# Designing a minibinder against Paenibacillus RuvC

The target was the crossover junction endodeoxyribonuclease RuvC from Paenibacillus.

Target sequence: MRFVGIDPSTKTGFVALDQFGNVIKAKELTGINRPDPIRMITLVDEIMDHIQPGDQVFIEGFAHAAKGNYVGQMFGIGWGIRMALTRRKVQYTEVTPSQLKKFASGKGNAKKRI

Starting minibinder: SYLFLWEVLLKVYAQYMAKGGKPTDDELVKQVKDELKKYFPDLSEEELEKRAKHLKKIIKKLGKKHKKRKKKQ

The two are predicted to dock like this:
């Protein structure tokens, strides 16, 4: 059994650890350099090629308040991965962006500098 | 990219699950700090402590979700 972490983006972070916590794989996956949806398809296929039966998958949740030019791409990639996992009956657990951000920064990213 | 942060998260989670979710909050915080030092050796003790407390909360929440899912299987 492995633990797999997925950080969806145009350069999707992929981490796989064995049951003892040893890193098997840590890399960024991008798909091929083509316009969407071809890039999204190839990116999701590449991610799924690294998934094994019985993997315990964790994925960063959607940032629902996100704004900007890349929001549509991020939702597309994020749902593409989730749909592919679901089609293969691979269960996954979400970790919220807020929780990850707090862990990453230590200050809650100094949100509002309380 | 958060690759190193995901490595720390999953390493601590693997250890937590191998022990059946039994580590105390203090033991879990220490485990996170030890892993963080390997990737971020320049963090102060205060910064390590704060980040470790946040990851502890994530780990415990994931452990609870796992228990719920296991019961339904």
């Amino acid at each position: 059994m492995r633990f797999v972490g997925i950080d969806p983006s145009t350069k999707t972070g992929f981490v796989a650890l064995d049951q003892f916590g040893n890193v098997i794989k840590a890399k960024e996956l991008t798909g091929i350099n083509r316009p969407d949806p071809i890039r999204m398809i190839t990116l999701v296929d590449e991610i799924m090629d690294h998934i094994q039966p019985g993997d315990q998958v964790f994925i960063e949740g959607f940032a629902h308040a996100a704004k900007g030019n890349y929001v549509g791409q991020m939702f597309g990639i994020g749902w593409g991965i989730r749909m592919a996992l679901t089609r293969r009956k691979v269960q996954y657990t979400e970790v919220t962006p807020s929780q990850l951000k707090k862990f990453a920064s230590g200050k809650g990213n100094a949100k509002k500098r309380i | 990219s958060y690759l190193f942060l995901w490595e720390v998260l999953l390493k601590v989670y693997a250890q937590y699950m191998a022990k059946g979710g039994k580590p105390t909050d203090d033991e879990l915080v220490k485990q996170v700090k030890d892993e963080l030092k390997k990737y971020f050796p320049d963090l102060s003790e205060e910064e390590l402590e704060k980040r470790a407390k946040h990851l502890k909360k994530i780990i415990k929440k994931l452990g609870k979700k796992h228990k719920k899912r296991k019961k339904k299987q």

All structures and outcomes here were computed, and none was measured in an experiment.

1. The first mutant put phenylalanine in place of both Leu10 and Lys11 of the binder, and glutamine in place of its Leu62. On the target, Leu10 had touched Phe3, Val4, Leu17 and Phe58, Lys11 had touched Leu17, and Leu62 had touched Phe58 and Val95. The mutant ranked far lower than the starting design, which remained the running best. No reliable complex emerged. Crowding or lost hydrophobic contact could be responsible, but the mutations could not be separated.

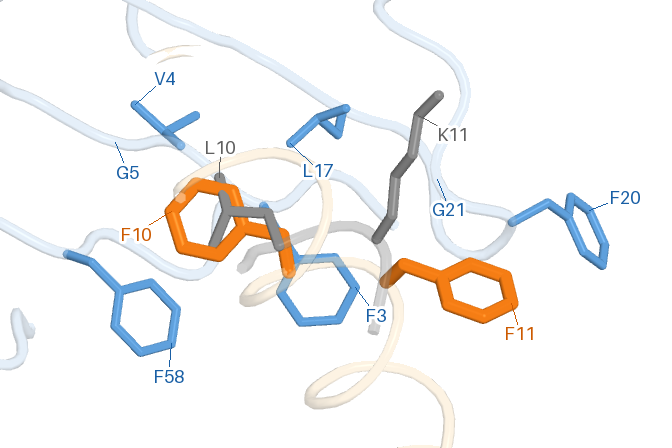
Phenylalanine in place of binder Leu10 and Lys11 near target Phe3, Leu17 and Phe58, with old side chains gray, new ones orange and target residues blue. These views use one predicted model apiece and draw its polar contacts as dashes; a bond that most other predictions lack is treated as absent in the text.

2. Asparagine went in place of binder Leu3, which lay against target Gly13 and Lys27. This mutant was predicted to bind more weakly. Asn3 kept only the Gly13 contact, and binder Lys65 and Arg69 lost hydrogen bonds to the target's backbone. The shorter, polar side chain probably covered this strand surface less well.

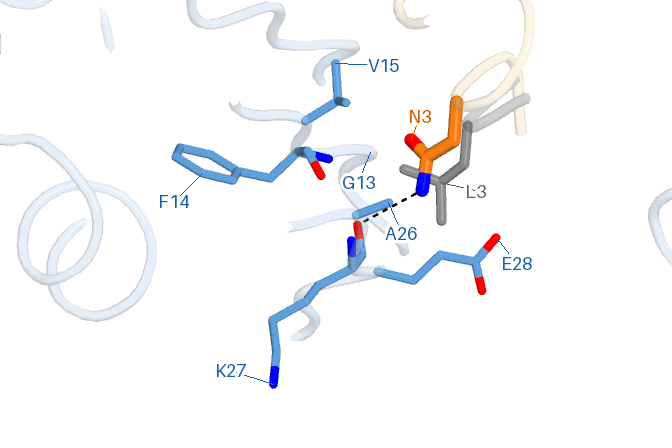
Asparagine in place of binder Leu3, with target Gly13 and Lys27.

3. The binder received alanine in place of Leu5, threonine in place of Leu9 and arginine in place of Leu55. Leu5 had contacted target Phe103 and Ala104, Leu9 had grazed target Leu100, and Leu55 had contacted target Phe103. A much weaker binder was expected, and the model found no convincing pose. Stripping two leucines from around one aromatic ring was a plausible cause, though no mutation was isolated.

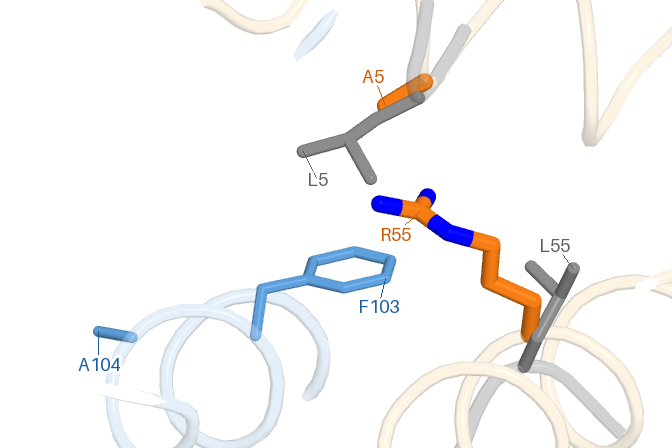
Alanine in place of binder Leu5 and arginine in place of Leu55, with target Phe103 and Ala104.

4. Glycine in place of binder Leu10 removed the side chain that met target Phe3, Val4, Leu17 and Phe58. The mutant ranked far lower. Gly10 only brushed Phe3 and Leu17, and binder Ala14 lost its contact with Phe3. Glycine likely left the hydrophobic patch unfilled and may also have loosened the first helix.

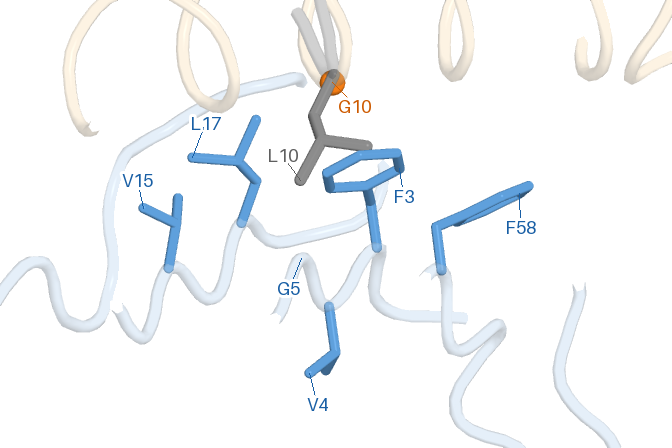
Glycine in place of binder Leu10, with target Phe3, Val4, Leu17 and Phe58.

5. Next came tyrosine in place of binder His54, a third-helix residue resting on target Lys102 and Phe103. The ranking hardly moved. Tyr54 kept both contacts, reached target Gly106 and Lys107, and hydrogen-bonded to the backbone of Gly108. Extra contact with this loop apparently added little.

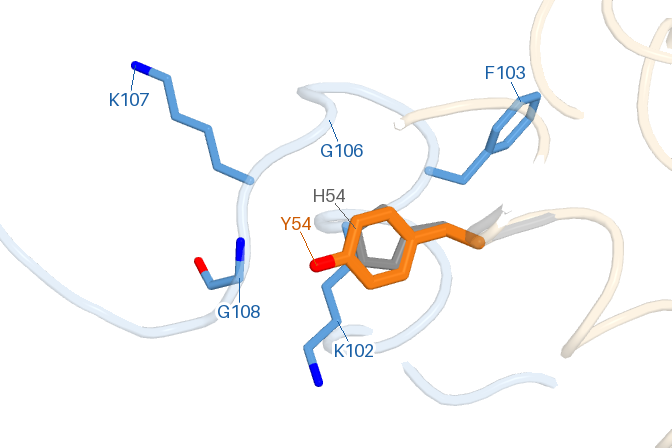
Tyrosine in place of binder His54, with target Lys102, Phe103 and Gly106 to Gly108.

6. Lysine was tried in place of binder Leu55, which sat against target Phe103. This mutant was predicted to bind far more weakly. Lys55 still touched Phe103 and hydrogen-bonded to its backbone, but binder Leu36 and His54 lost contact with that residue. A charge probably disrupted the hydrophobic cluster around the ring, which would also fit the earlier arginine mutant.

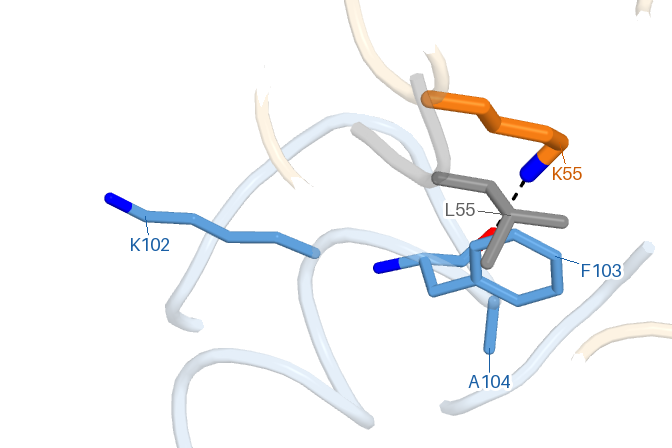
Lysine in place of binder Leu55, with target Lys102, Phe103 and Ala104.

7. Binder Arg51 touched target Phe103, Ser105 and Gly106 and hydrogen-bonded to the backbone of Ala104. With tyrosine in place of Arg51, the mutant ranked about level with the running best. Tyr51 kept only Phe103, while binder Glu7 gained a salt bridge to target Arg113. Either the arginine's contacts mattered little or changes elsewhere offset their loss.

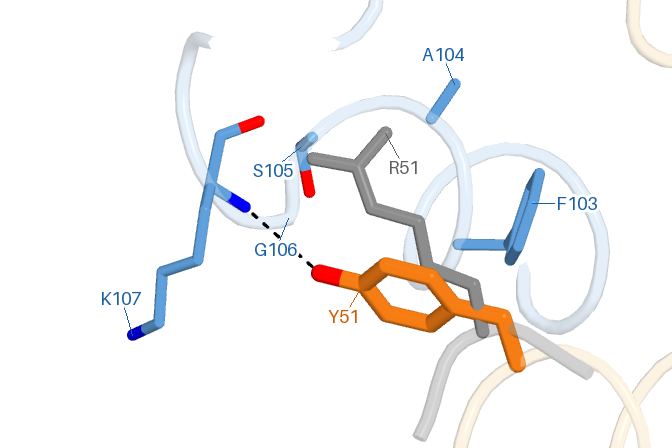
Tyrosine in place of binder Arg51, with target Phe103 to Lys107.

8. Methionine went in place of binder Leu62, which contacted target Phe58 and Val95. The mutant was expected to be a weaker binder. Met62 touched the same pair, so its contacts did not explain the drop. Branched leucine may simply have fitted better than the more flexible chain.

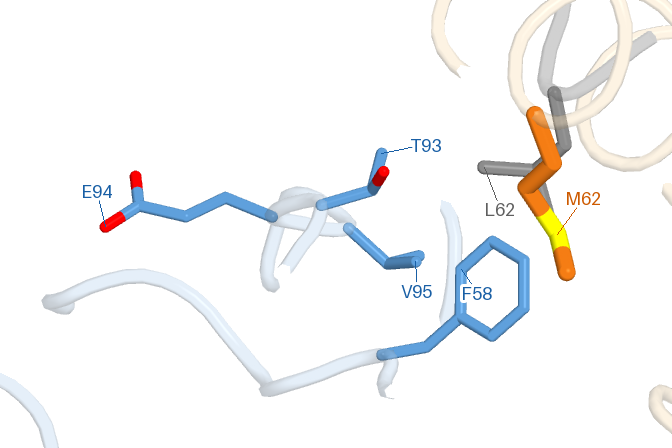
Methionine in place of binder Leu62, with target Phe58 and Val95.

9. This mutant had leucine in place of binder Ile58, a neighbor of target Gln99. Predicted binding was essentially unchanged. Leu58 kept Gln99 and added target Val95, suggesting room for either branched hydrophobic shape.

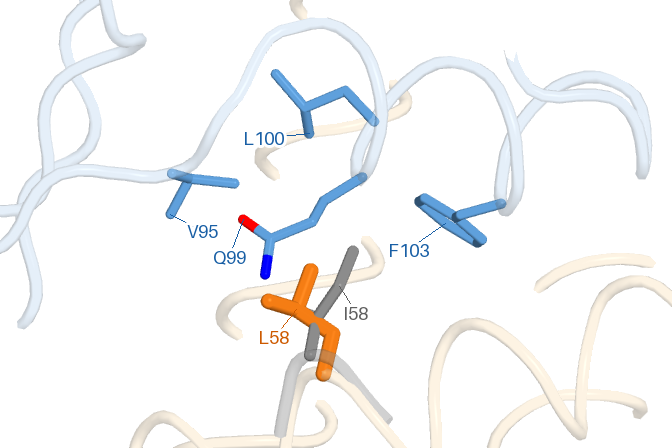
Leucine in place of binder Ile58, with target Val95 and Gln99.

10. Methionine was placed in the first helix in place of binder Leu5, which covered target Phe103 and Ala104. It ranked about the same. Met5 retained both contacts, so a similarly sized nonpolar chain seemed sufficient here.

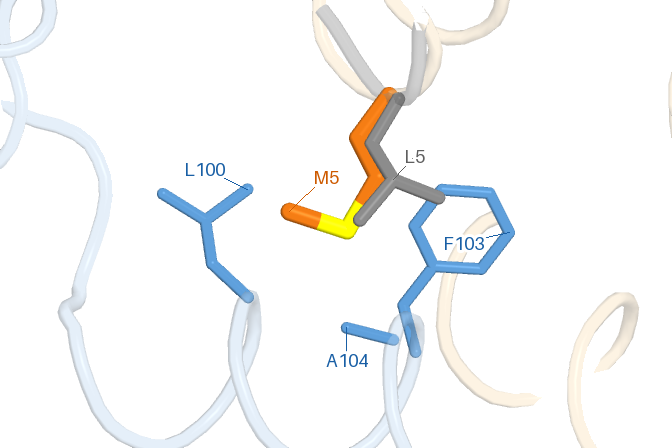
Methionine in place of binder Leu5, with target Phe103 and Ala104.

11. Arginine went in place of binder Leu10, on the patch formed by target Phe3, Val4, Leu17 and Phe58. The mutant was predicted to bind much more weakly and had no dependable docked structure. Burying a long, charged side chain there was probably costly. Together with the glycine and phenylalanine mutants, this pointed to a need for a medium-sized aliphatic residue.

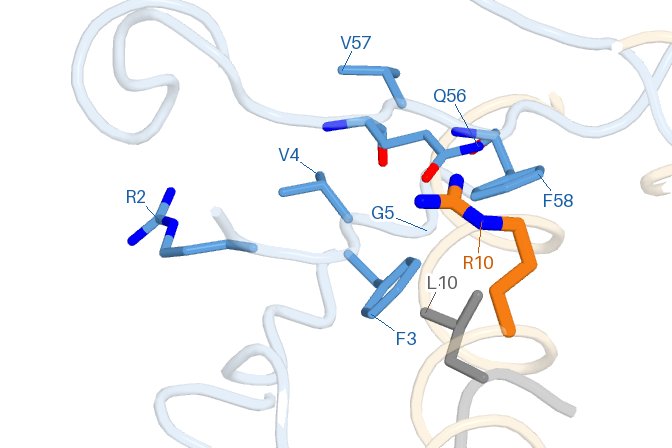
Arginine in place of binder Leu10, laid onto the earlier design's pose, with target Phe3, Val4 and Phe58.

12. Three binder mutations came together: histidine in place of Leu9, leucine in place of His54 and tyrosine in place of His66. Leu9 and His66 had only skimmed target Leu100 and Gln56 respectively, while His54 had touched target Lys102 and Phe103. The combination ranked far lower. His9 met target Val95, Leu54 kept only Lys102, and Tyr66 settled against Gln56. Polar histidine near a hydrophobic surface may have been unfavorable, but its share was unknown.

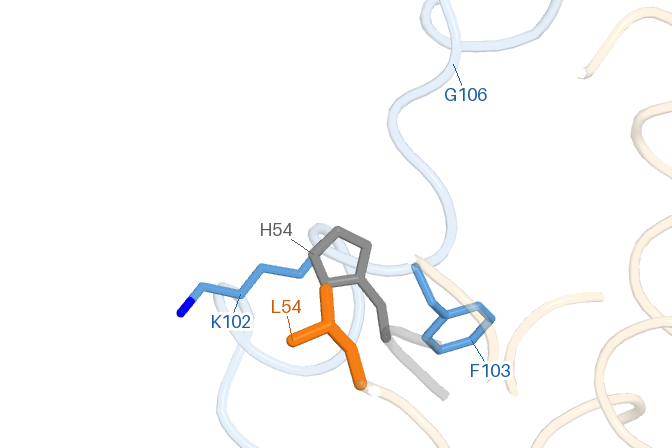
Leucine in place of binder His54, with target Lys102 and Phe103.

13. Leucine went in place of binder Ala14, which touched target Phe3. The mutant was predicted to bind more tightly and became the running best. Leu14 kept Phe3 and reached target Gln19, while binder Trp6 added target Asp7 and Val15. The larger nonpolar side chain likely covered the edge of the hydrophobic patch more fully.

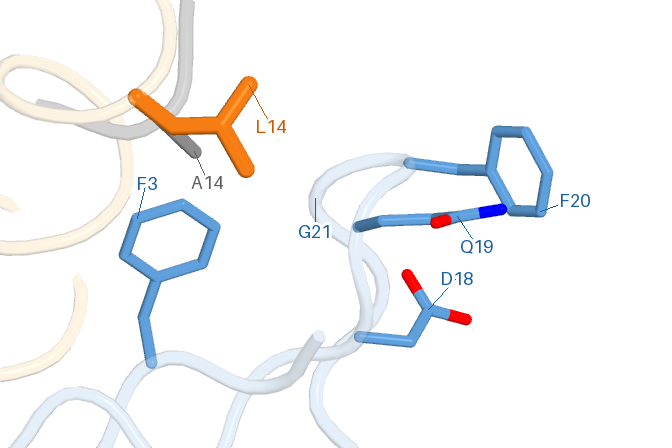
Leucine in place of binder Ala14, with target Phe3 and Gln19.

14. On the Leu14 binder, arginine went in place of Tyr2, tryptophan in place of Phe4 and tyrosine in place of His66. Tyr2 had touched target Ala104, Phe4 had no lasting target contact, and His66 had grazed target Gln56. This mutant ranked higher, and all three mutations passed into the running best. Arg2 formed a salt bridge with target Glu60, and Trp4 lay against target Phe103, Ala104 and Ala110, whereas Tyr66 still made only slight contact with Gln56. The charge pair and the broader ring were plausible contributors, but neither was tested alone.

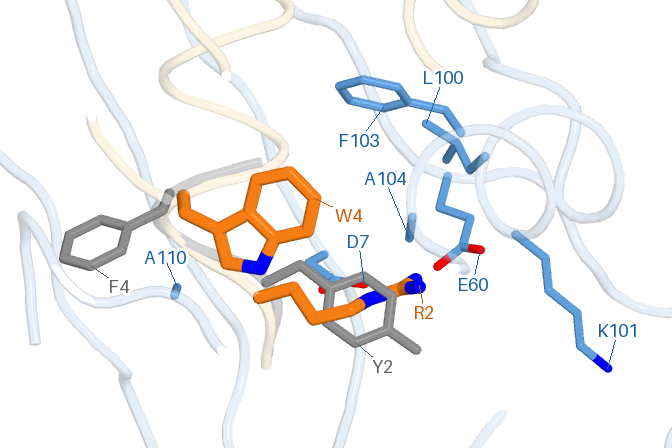
Arginine in place of binder Tyr2 and tryptophan in place of Phe4, with target Glu60, Phe103, Ala104 and Ala110.

15. The binder next took asparagine in place of Ser1, isoleucine in place of Val8 and alanine in place of His54. Ser1 had hydrogen-bonded through its backbone to target Glu28, Val8 had touched target Phe103, and His54 had touched target Lys102 and Phe103. The mutant tied roughly with the running best and was not kept. Each new residue met the same partners, though Asn1 lacked the hydrogen bond. Position 54 apparently did not need a ring.

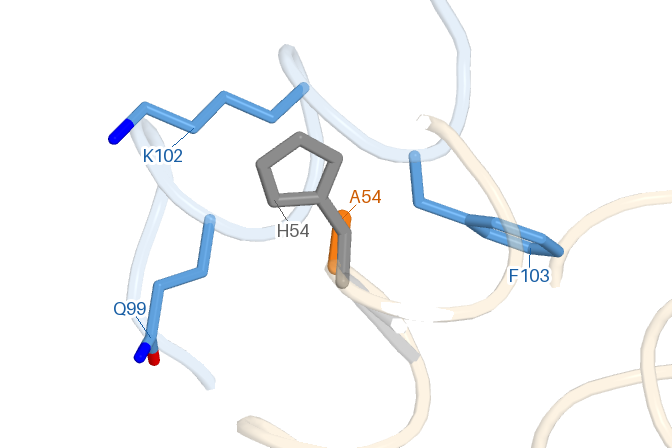
Alanine in place of binder His54, with target Lys102 and Phe103.

16. Tyrosine went in place of Phe40, a binder loop residue lying against target Gly108, Asn109 and Ala110. Predicted binding stayed about the same. Tyr40 held no persistent target contact, suggesting that this loop-to-loop packing contributed little.

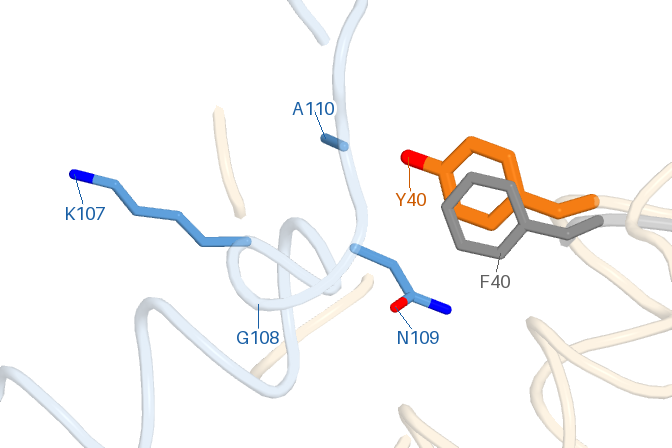
Tyrosine in place of binder Phe40, with target Gly108, Asn109 and Ala110.

17. This mutant combined asparagine in place of binder Leu3, glycine in place of Leu10 and leucine in place of Lys67. In the running best, Leu3 touched target Gly13, Val15, Ala26 and Lys27, Leu10 touched target Phe3, Val4, Val15, Leu17 and Phe58, and Lys67 had no regular partner. The result was expected to be a weaker binder. Asn3 kept Val15 and hydrogen-bonded to the backbone of Lys27, Gly10 made only glancing contacts, and Leu67 gained none. Lost packing at positions 3 and 10 was the likely cause, since each of those mutations had lowered the ranking alone.

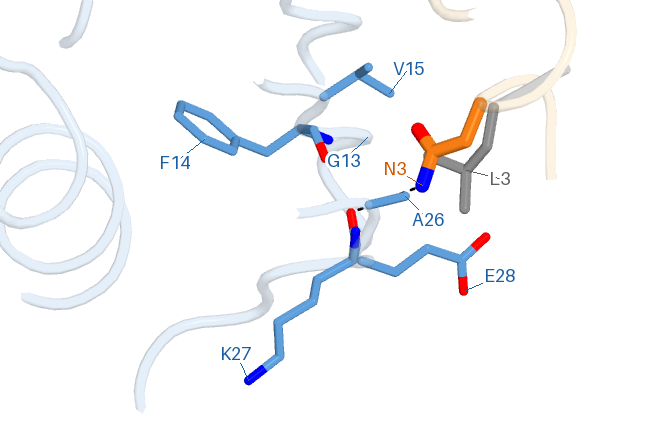
Asparagine in place of binder Leu3, with target Gly13, Val15, Ala26 and Lys27.

18. The binder received tyrosine in place of Leu3, methionine in place of Trp4 and asparagine in place of Trp6. On the target, Leu3 had covered Gly13, Val15, Ala26 and Lys27, and Trp4 had covered Phe103, Ala104 and Ala110. Trp6 had sat among target Gly5 to Asp7, Val15, Phe58 to Glu60, Val95 and Leu100. The mutant ranked far lower, with no trustworthy pose. Losing the extensively packed Trp6 ring was a likely cause, although the other mutations could have contributed.

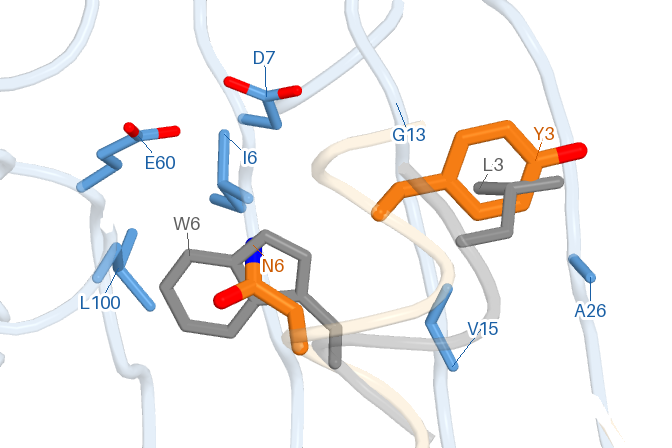
Asparagine in place of binder Trp6 and tyrosine in place of Leu3, with target Ile6, Gly13, Val15, Glu60 and Leu100.

The best design overall was mutant 14, carrying Arg2, Trp4, Leu14 and Tyr66. It ranked far higher than the start, and its interface was predicted with confidence.

Final minibinder: SRLWLWEVLLKVYLQYMAKGGKPTDDELVKQVKDELKKYFPDLSEEELEKRAKHLKKIIKKLGKKYKKRKKKQ

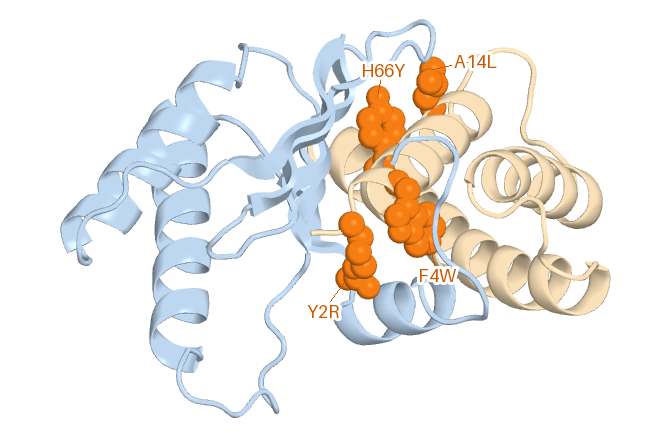
The final complex, with the target pale blue, the binder pale orange and side chains that differ from the start as orange spheres.

For this target, the predictions favored a binder helix presenting nonpolar side chains to the strands: leucine at position 3 near target Gly13, leucine at 10 on target Phe3, Leu17 and Phe58, and leucine over alanine at 14. Binder Trp6 looked like the central anchor, though it was never changed alone. Around target Phe103, they favored leucine at binder position 55 and accepted leucine or methionine at 5, while leucine was preferred at 62 against target Phe58 and Val95. Binder Arg2 facing target Glu60 and Trp4 beside target Phe103 were favored as part of a set with Tyr66.

Binder positions 40, 51, 54 and 58 tolerated some substitution, and added contacts or hydrogen bonds did not reliably raise the ranking. The predictions argued against a positive charge at binder positions 10 or 55, glycine at 10, asparagine at 3 and methionine at 62.